Scientist: The target is a DUF5318 domain-containing protein from Actinomycetes, and the binder is a 66-residue minibinder. The two chains are below.

Target: MRTQRQVVDYSLQKRAVLRDVHNGKVGTLEVCDASPYLKNAARFHGEPTDDRCPVCRRDNLTLVHYIYGDELKQSAGQARKLAELPVLAMTLREFQVFVVEVCQSCAWNHLIEQYLLGRDALNADELDQGGAVASSASGRHRETGSSSQRREGRQ

Starting binder: MRYPYLQMQIMFLDGYMFIVRKYKLEDGSYLYKVQLLAPDKPEEYNLKAKNKKELIEKLRKARREQ

In silico complex, binder last:
């Protein structure tokens, strides 16, 4: 995924609950509660991983990518394959992606990440490369600013 | 002390998408902190419920009263 913006990582929250599951303070039934809707999304639109379920340890986790945003209209809240996201990001101005891990066997699930995609994220990155505006230091930004019509990755 | 954290989920209800944080209460019920996923219209609810069915009933009621 190119040009993810406003990334939020929920891994600390996930580790906290898993610690309590593993030390017996929290029962597995309380955390293995994936809905049929989420399990169906994982089945038909999920991205398989090589990461073993941290609760049952008998199956690998699946990632579900939900999309949400004003331009999505009736598609808002749908699960999409990872490969569809770059096409959407070049077409739509802005939308959110929510990444959920799920075990299809024991029903463990947790929100793990959210981020912003879209042409506005690409445009913001392009402006940051221009550097004339009071931009902050990023891994690859420049201090000189130019708002440029040379949009790499635009198709 | 803070309530033990149990879960963070995405929930679809009535055409809307929510982030739900679940905490265990001492009486065996749960506190649900529910956040509507809308870029320009944040809604948040703190709802005590025994299960997801009761949560949904309370959430629908709270949203109608806005």

Colleague: Keep in mind that everything here, structures and outcomes alike, is a model's opinion of the interface, not a laboratory measurement.

Scientist: What does the site look like at the start?

Colleague: The target offers a nonpolar patch, including Tyr66, Tyr68, Phe98 and Leu111, beside polar and acidic residues such as Glu30, Asp33 and Asn109. The binder's first strand, residues 6 to 12, covers much of it: Ile10 sits on the nonpolar patch, while Gln7 and Gln9 hydrogen-bond to Asp33 and Asn109. Met17, Ile19 and Lys24 on the second strand and Leu37 in a loop add further contacts.

Scientist: Take Leu6Met with Leu37Trp. In the baseline, Leu6 rests against the target's Val26 and Glu30, and Leu37 covers Tyr68 and Phe98 while its backbone hydrogen-bonds to Tyr68. Would this pair disrupt binding to the target?

Colleague: No, predicted binding looks about the same, so the baseline stays as it is. Met6 adds Val17 to its contacts, and Trp37 reaches Gln96 but gives up the backbone bond. Tyr5 also loses its hydrogen bond to His110. My inference is that the larger side chains gain about as much contact as is lost elsewhere.

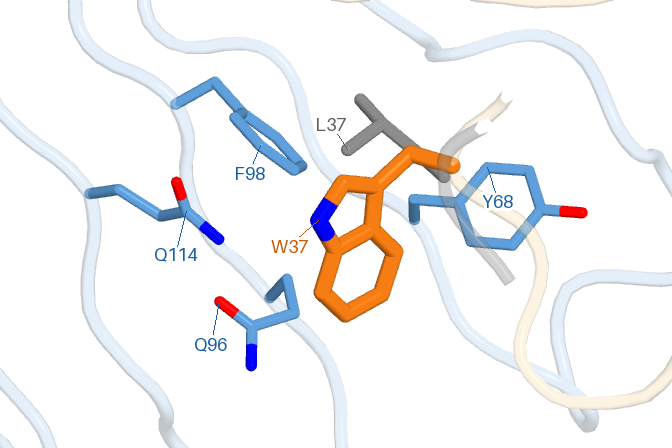
Close-up of Leu37Trp near target residues Tyr68, Gln96, Phe98 and Gln114, with the old side chain in gray, the new one in orange and the target's residues in blue. These views use one predicted model apiece and draw its polar contacts as dashes; only those that persist from model to model count as bonds in the text.

Scientist: Next, Met8Thr with Leu37Ile. Met8, on the first strand, touches Tyr10, Gln13 and Leu111 and pairs with Leu111 backbone to backbone. Leu37 is as before. Is this variant better, worse, or the same as the baseline for binding the target?

Colleague: Better, by prediction, so both substitutions carry forward into a new baseline. Thr8 keeps Tyr10, Leu111 and the backbone pairing but drops Gln13. Ile37 still covers Tyr68 and Phe98, without the backbone bond, and neighboring Pro39 now meets Tyr68 and Asp70. The contacts don't clearly explain the gain, and the two changes can't be separated.

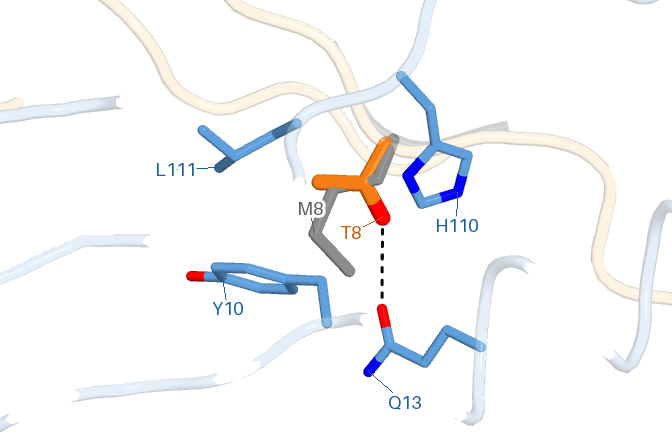
Close-up of Met8Thr near target residues Tyr10, Gln13, His110 and Leu111.

Scientist: Now Gly15Leu with Ile37Val. Gly15 lies in the loop between the first two strands, where its backbone hydrogen-bonds to Ser75 and Ala76. Ile37 covers Tyr68 and Phe98. Is this variant an upgrade or a downgrade?

Colleague: A downgrade, and a large one in the predictions; the baseline is kept. The model can't settle on a placement for either new residue. Leucine is far bulkier than glycine, so crowding against Ser75 and Ala76 is a reasonable inference, though Ile37Val may share the blame.

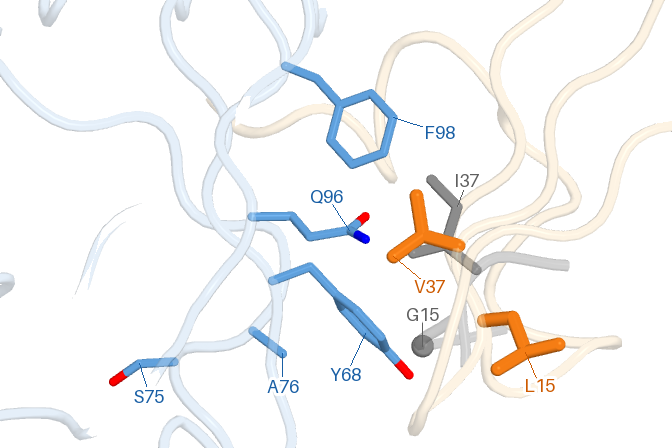
Close-up of Ile37Val and Gly15Leu near target residues Tyr68, Ser75, Ala76, Gln96 and Phe98.

Scientist: What about Ile19Leu with Ile37Met? Ile19, on the second strand, packs against Phe98 and Leu111, and Ile37 sits on Tyr68 and Phe98. Is binding to the target enhanced?

Colleague: No, it is much diminished in the predictions, and the baseline holds. Met37 keeps both of its contacts and adds a backbone hydrogen bond to Tyr68. Leu19, however, loses Phe98 and only grazes Leu111. That poorer nonpolar contact at 19 is the likelier cause, but the pair doesn't prove it.

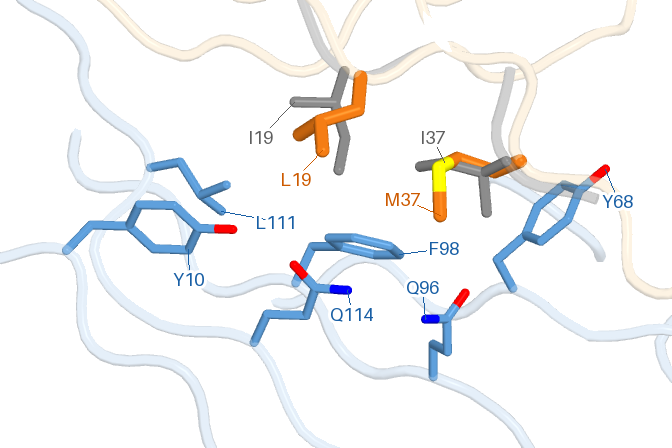
Close-up of Ile37Met and Ile19Leu near target residues Tyr10, Tyr68, Gln96, Phe98, Leu111 and Gln114.

Scientist: Consider Ile19Leu again, this time with Ile37Leu. The old residues make the same contacts: Ile19 with Phe98 and Leu111, Ile37 with Tyr68 and Phe98. If we make this pair, do we lose affinity?

Colleague: Yes, predicted affinity falls sharply, and the baseline is unchanged. Leu37 keeps Tyr68 and Phe98 and gains the backbone bond, while Leu19 has only glancing contact with Tyr10 and Leu111. Again the visible loss is at 19, which makes it the suspect, not the proven cause.

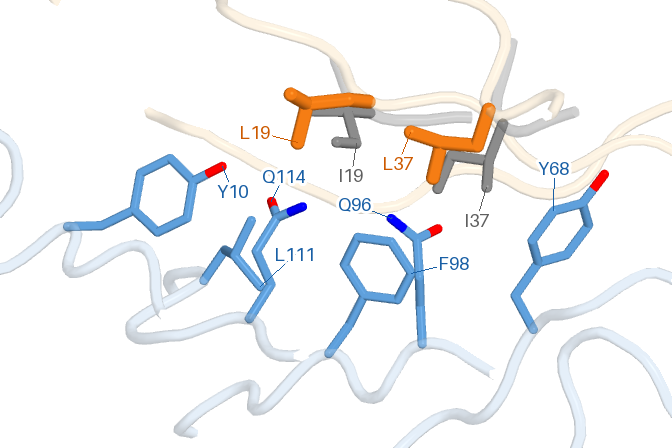
Close-up of Ile37Leu and Ile19Leu near target residues Tyr10, Tyr68, Gln96, Phe98, Leu111 and Gln114.

Scientist: Then Ile10Gln with Phe12Ile, both on the first strand. Ile10 packs against Tyr66, Phe98 and Leu111; Phe12 lies on Tyr66, Ala76 and Gly77. How would this pair change the binder's engagement with the target?

Colleague: It weakens predicted engagement severely, so the baseline stays. Neither new residue gets a reliable placement. Glutamine is polar, and I'd infer that it suits the nonpolar surroundings of position 10 poorly. How much Phe12Ile adds is unknown.

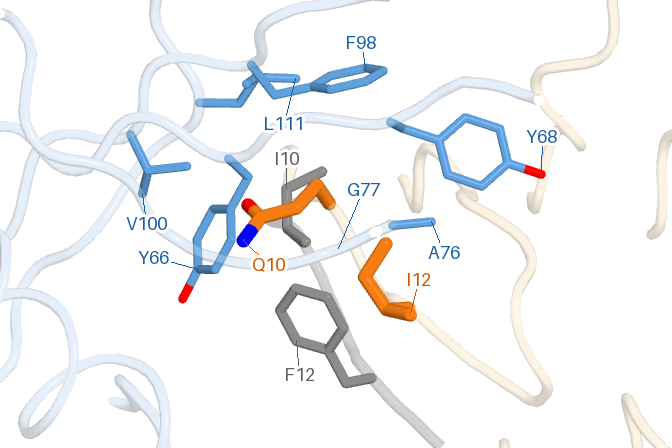
Close-up of Ile10Gln and Phe12Ile near target residues Tyr66, Tyr68, Ala76, Gly77, Phe98, Val100 and Leu111.

Scientist: Leu6Val with Lys22Leu, then. Leu6 touches Val26. Lys22, on the second strand, hydrogen-bonds to the backbone of Glu30 and forms a salt bridge with Asp33. Would this disrupt binding to the target?

Colleague: Yes, the predictions show binding badly disrupted, and the baseline remains. Val6 shifts from Val26 to Glu30, and Leu22 finds no lasting partner on the target. Leucine has no charge to offer Asp33, which probably hurts, although the change at 6 is mixed in.

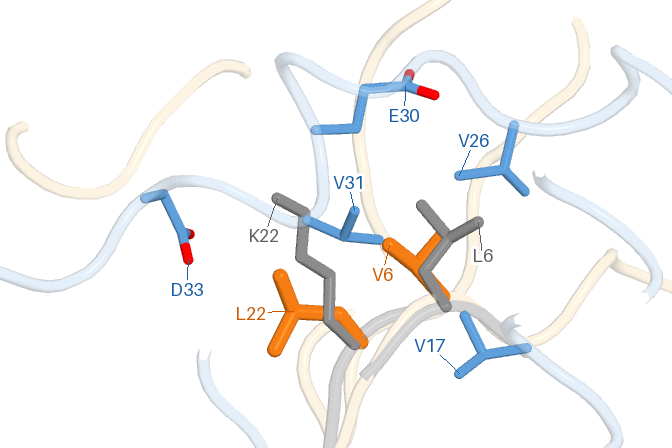
Close-up of Leu6Val and Lys22Leu near target residues Val17, Val26, Glu30, Val31 and Asp33.

Scientist: Now Phe12Glu with Ile37Leu. Phe12 covers Tyr66, Ala76 and Gly77, and Ile37 covers Tyr68 and Phe98. Is this variant better, worse, or the same as the baseline?

Colleague: Much worse, by prediction; the baseline doesn't move. Glu12 loses all three of those contacts and touches only Tyr37, while Leu37 keeps its own and adds a backbone bond to Tyr68. An acidic side chain can't replace the nonpolar contact phenylalanine makes, so I lean toward position 12 as the problem, without proof.

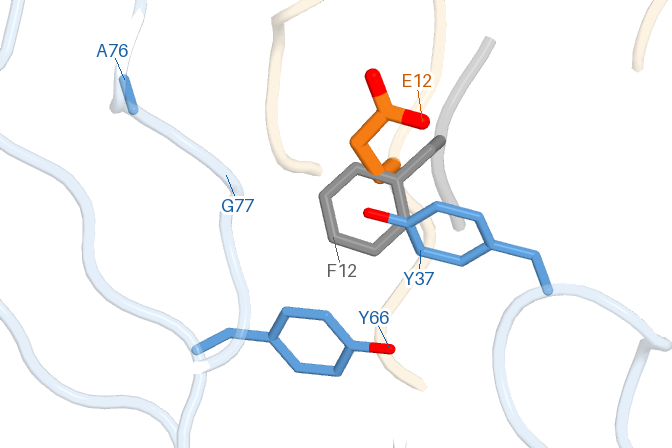
Close-up of Phe12Glu near target residues Tyr37, Tyr66, Ala76 and Gly77.

Scientist: On the polar side, take Gln7Ile with Gln9Lys. Gln7 hydrogen-bonds to Asp33 and to the backbones of Val31 and Asn109, and also packs against Val31. Gln9 hydrogen-bonds to Asp33 and Asn109. For binding to the target, is this an upgrade or a downgrade?

Colleague: A steep downgrade in the predictions, so the baseline is retained. Lys9 does well on paper, with a salt bridge to Asp33 and a hydrogen bond to the backbone of Val31. Ile7 touches only Val17. Its side chain can't hydrogen-bond at all, which likely costs more than Lys9 returns.

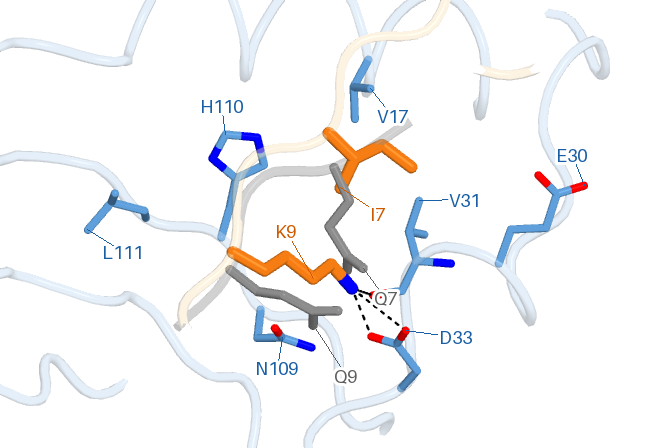
Close-up of Gln7Ile and Gln9Lys near target residues Val17, Glu30, Val31, Asp33, Asn109, His110 and Leu111.

Scientist: Met17Glu with Ile19Glu puts two acids on the second strand. Met17 packs against Tyr66 and Phe98, Ile19 against Phe98 and Leu111. Is binding enhanced by this variant?

Colleague: No, predicted binding is greatly diminished, and the baseline stands. The model has no dependable position for either glutamate. The plain inference is that negative charge is a poor match for this nonpolar surface, though the two positions can't be ranked.

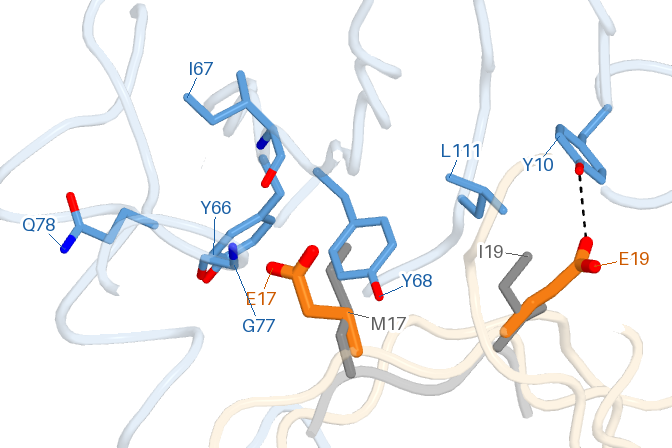
Close-up of Met17Glu and Ile19Glu near target residues Tyr10, Tyr66, Ile67, Tyr68, Gly77, Gln78 and Leu111.

Scientist: Back to position 22, with Lys22His and Ile37Val. Lys22 holds Asp33 and the backbone of Glu30; Ile37 holds Tyr68 and Phe98. If we make these, do we lose affinity?

Colleague: Yes, predicted affinity falls, a clear loss though not a collapse, and the baseline is kept. Val37 still meets Tyr68 and Phe98, but His22 has no stable contact. Tyr5 also loses Val17 and His110. Histidine carries less positive charge than lysine under most conditions, so the lost salt bridge is a likely contributor.

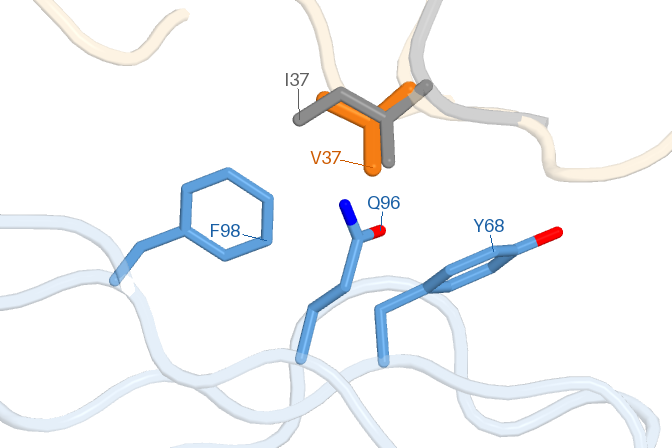
Close-up of Ile37Val near target residues Tyr68, Gln96 and Phe98.

Scientist: Ala38Met with Lys52His moves toward the edge. Ala38, in the loop, just grazes Tyr68, and Lys52, on the helix, just grazes Asp33. How would this change the binder's engagement with the target?

Colleague: It leaves predicted engagement about unchanged, and the baseline stays. Met38 still only grazes Tyr68, His52 has no steady contact, and Pro39 lets go of Asp70. Both original residues touch the target lightly, so there is probably little to lose.

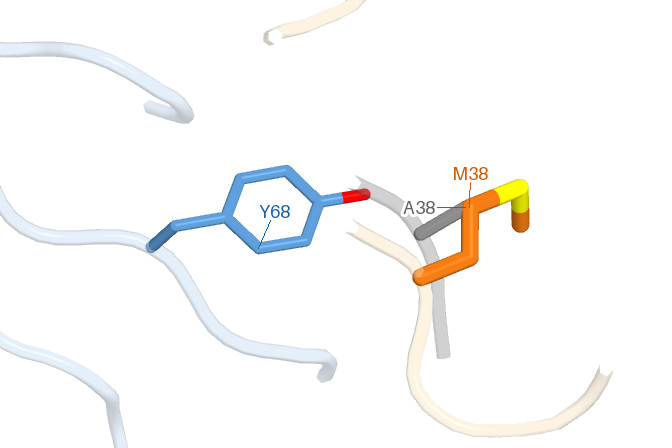
Close-up of Ala38Met near target residue Tyr68.

Scientist: Next, Thr8Val with Phe12His. Thr8 touches Tyr10 and Leu111 and keeps the backbone pairing with Leu111. Phe12 lies on Tyr66, Ala76 and Gly77. Would this pair disrupt binding to the target?

Colleague: No, it enhances predicted binding, and both substitutions join the baseline. Val8 touches Tyr10, Gln13, His110 and Leu111, keeps the pairing, and adds a backbone bond to His110. His12 packs against Tyr37 and Tyr66 and hydrogen-bonds to the backbone of Gly77. Histidine is both aromatic and polar, which may let it do both jobs. Which change matters more is unresolved.

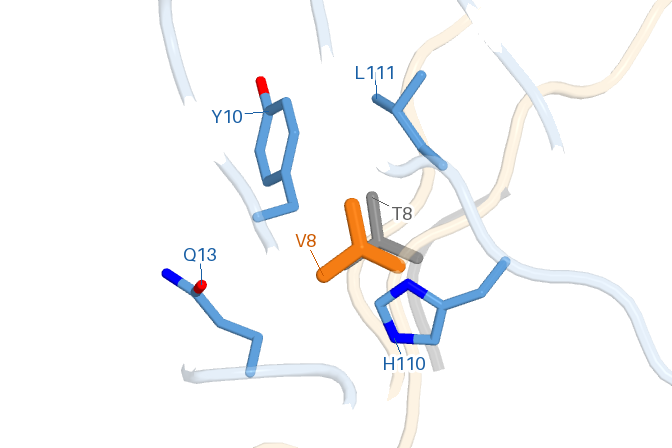
Close-up of Thr8Val near target residues Tyr10, Gln13, His110 and Leu111.

Scientist: On that new baseline, try Ile37Phe with Lys52His. Ile37 covers Tyr68 and Phe98, and Lys52 now forms a salt bridge with Asp33. Is this variant better, worse, or the same?

Colleague: Far worse in the predictions, so the baseline is unchanged. Phe37 keeps its contacts, adds Gln96 and gains a backbone bond to Tyr68. His52 loses the salt bridge, Val8 loses Gln13 and Met17 loses Gly77. Those losses look too modest to explain so large a drop.

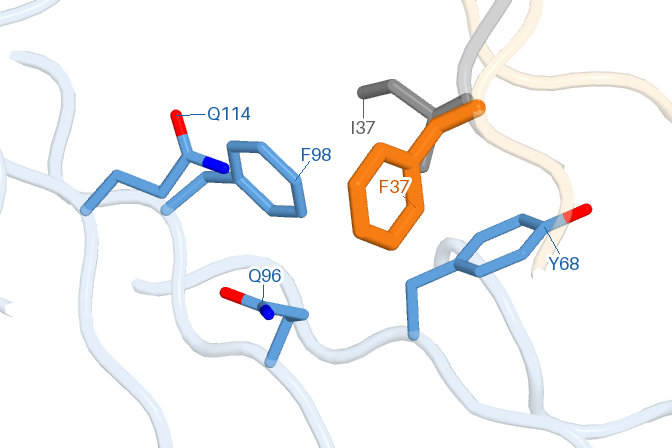
Close-up of Ile37Phe near target residues Tyr68, Gln96, Phe98 and Gln114.

Scientist: And Gln7Lys with Gln9Pro? Gln7 hydrogen-bonds to the backbones of Val31 and Asn109 and packs against Val31; Gln9 hydrogen-bonds to Asp33 and Asn109. Upgrade or downgrade?

Colleague: A downgrade, again a large predicted one, and the baseline remains. Neither replacement is placed with any confidence. Proline's side chain can't hydrogen-bond to Asp33 or Asn109 as glutamine's does, which is a probable part of the loss. The share due to Lys7 is unclear.

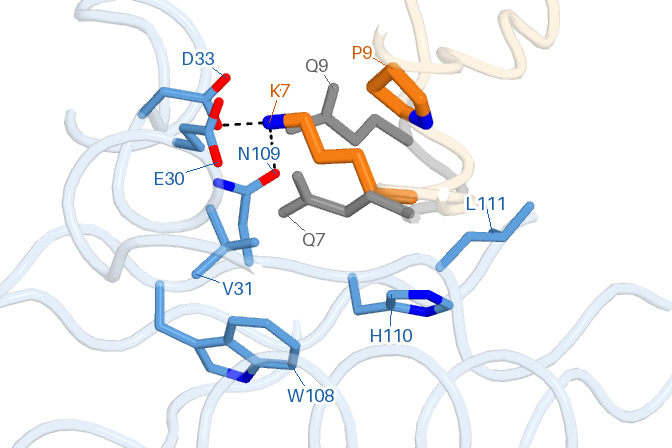
Close-up of Gln7Lys and Gln9Pro near target residues Glu30, Val31, Asp33, Trp108, Asn109, His110 and Leu111.

Scientist: Then Leu6His with Val8Leu. Leu6 packs against Val17 and Val26. Val8 touches Tyr10, Gln13, His110 and Leu111, with backbone bonds to the last two. Is binding enhanced?

Colleague: No, predicted binding is diminished, plainly but not drastically, and the baseline holds. His6 swaps Val17 for Glu30, and Leu8 loses Gln13 while keeping the rest. A polar ring beside two valines is a weaker match than leucine, which may be part of it.

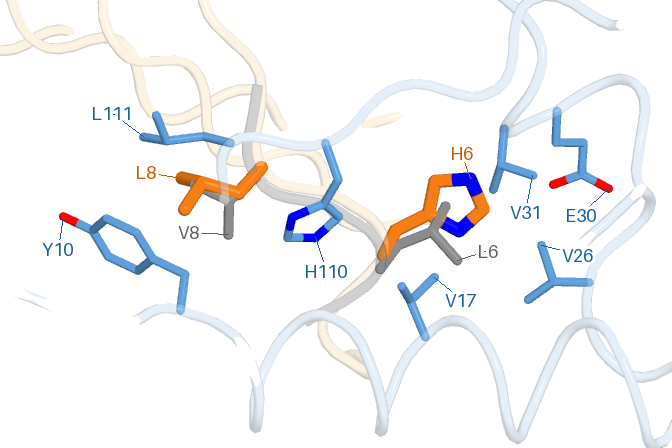
Close-up of Val8Leu and Leu6His near target residues Tyr10, Val17, Val26, Glu30, Val31, His110 and Leu111.

Scientist: Tyr5Asn with His12Leu. Tyr5, just ahead of the first strand, packs against Gln13. His12 touches Tyr37 and Tyr66 and hydrogen-bonds to the backbone of Gly77. If we make this pair, do we lose affinity?

Colleague: No, predicted affinity is roughly kept, with no reason to replace the baseline. Asn5 merely brushes Val17, and Leu12 retains only Tyr66. Nonpolar contact with Tyr66 may be enough to offset what is lost.

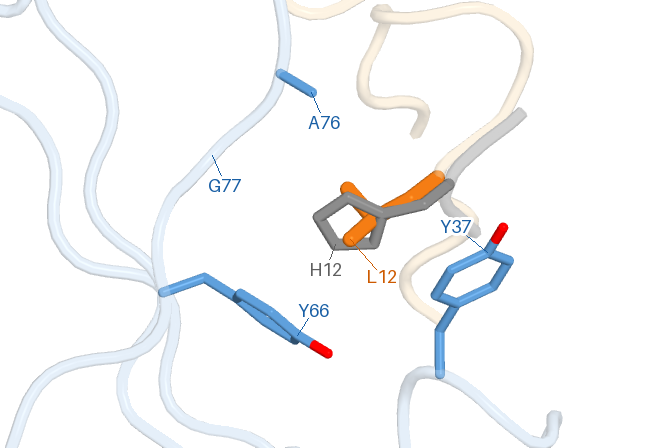
Close-up of His12Leu near target residues Tyr37, Tyr66, Ala76 and Gly77.

Scientist: So which design comes out on top?

Colleague: The baseline from Thr8Val with Phe12His. Relative to the start it carries Met8Val, Phe12His and Leu37Ile, and it is predicted to be far better.

Final binder: MRYPYLQVQIMHLDGYMFIVRKYKLEDGSYLYKVQLIAPDKPEEYNLKAKNKKELIEKLRKARREQ

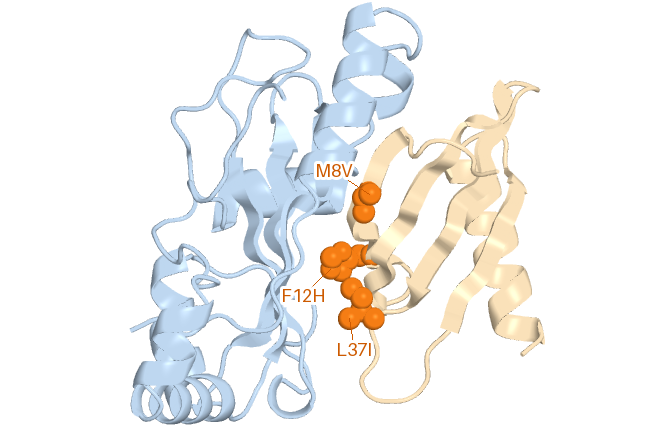
The whole final complex, with the target in pale blue, the binder in pale orange, and the side chains that differ from the start as orange spheres.

Scientist: What does this target want from a binder?

Colleague: The predictions favor a nonpolar core: Ile10, Met17 and Ile19 against Tyr66, Phe98 and their neighbors. Glutamine at 10 and glutamate at 17 and 19 all appear in variants that fall far behind, and so does leucine at 19, twice.

Scientist: And around that core?

Colleague: Position 8 seems to suit a compact side chain: threonine and then valine arrive with gains, leucine with a loss. Position 12 takes histidine or leucine, but glutamate and isoleucine come with large losses. At 37, isoleucine is the best choice seen; valine, leucine, methionine and phenylalanine each come with losses against it, always beside another change. Leucine or methionine serves at 6, where valine and histidine fare worse in their pairs.

Scientist: What about the polar side?

Colleague: Keep Gln7 and Gln9 for Val31, Asp33 and Asn109, and a positive charge at 22 for Asp33. Leave Gly15 small. Positions 5 and 38 look tolerant; 52 does in one pair but not in another. Every variant changes two residues at once, so these are leanings, not isolated effects. Above all, avoid acids on the nonpolar patch and avoid giving up the hydrogen bonds beside it.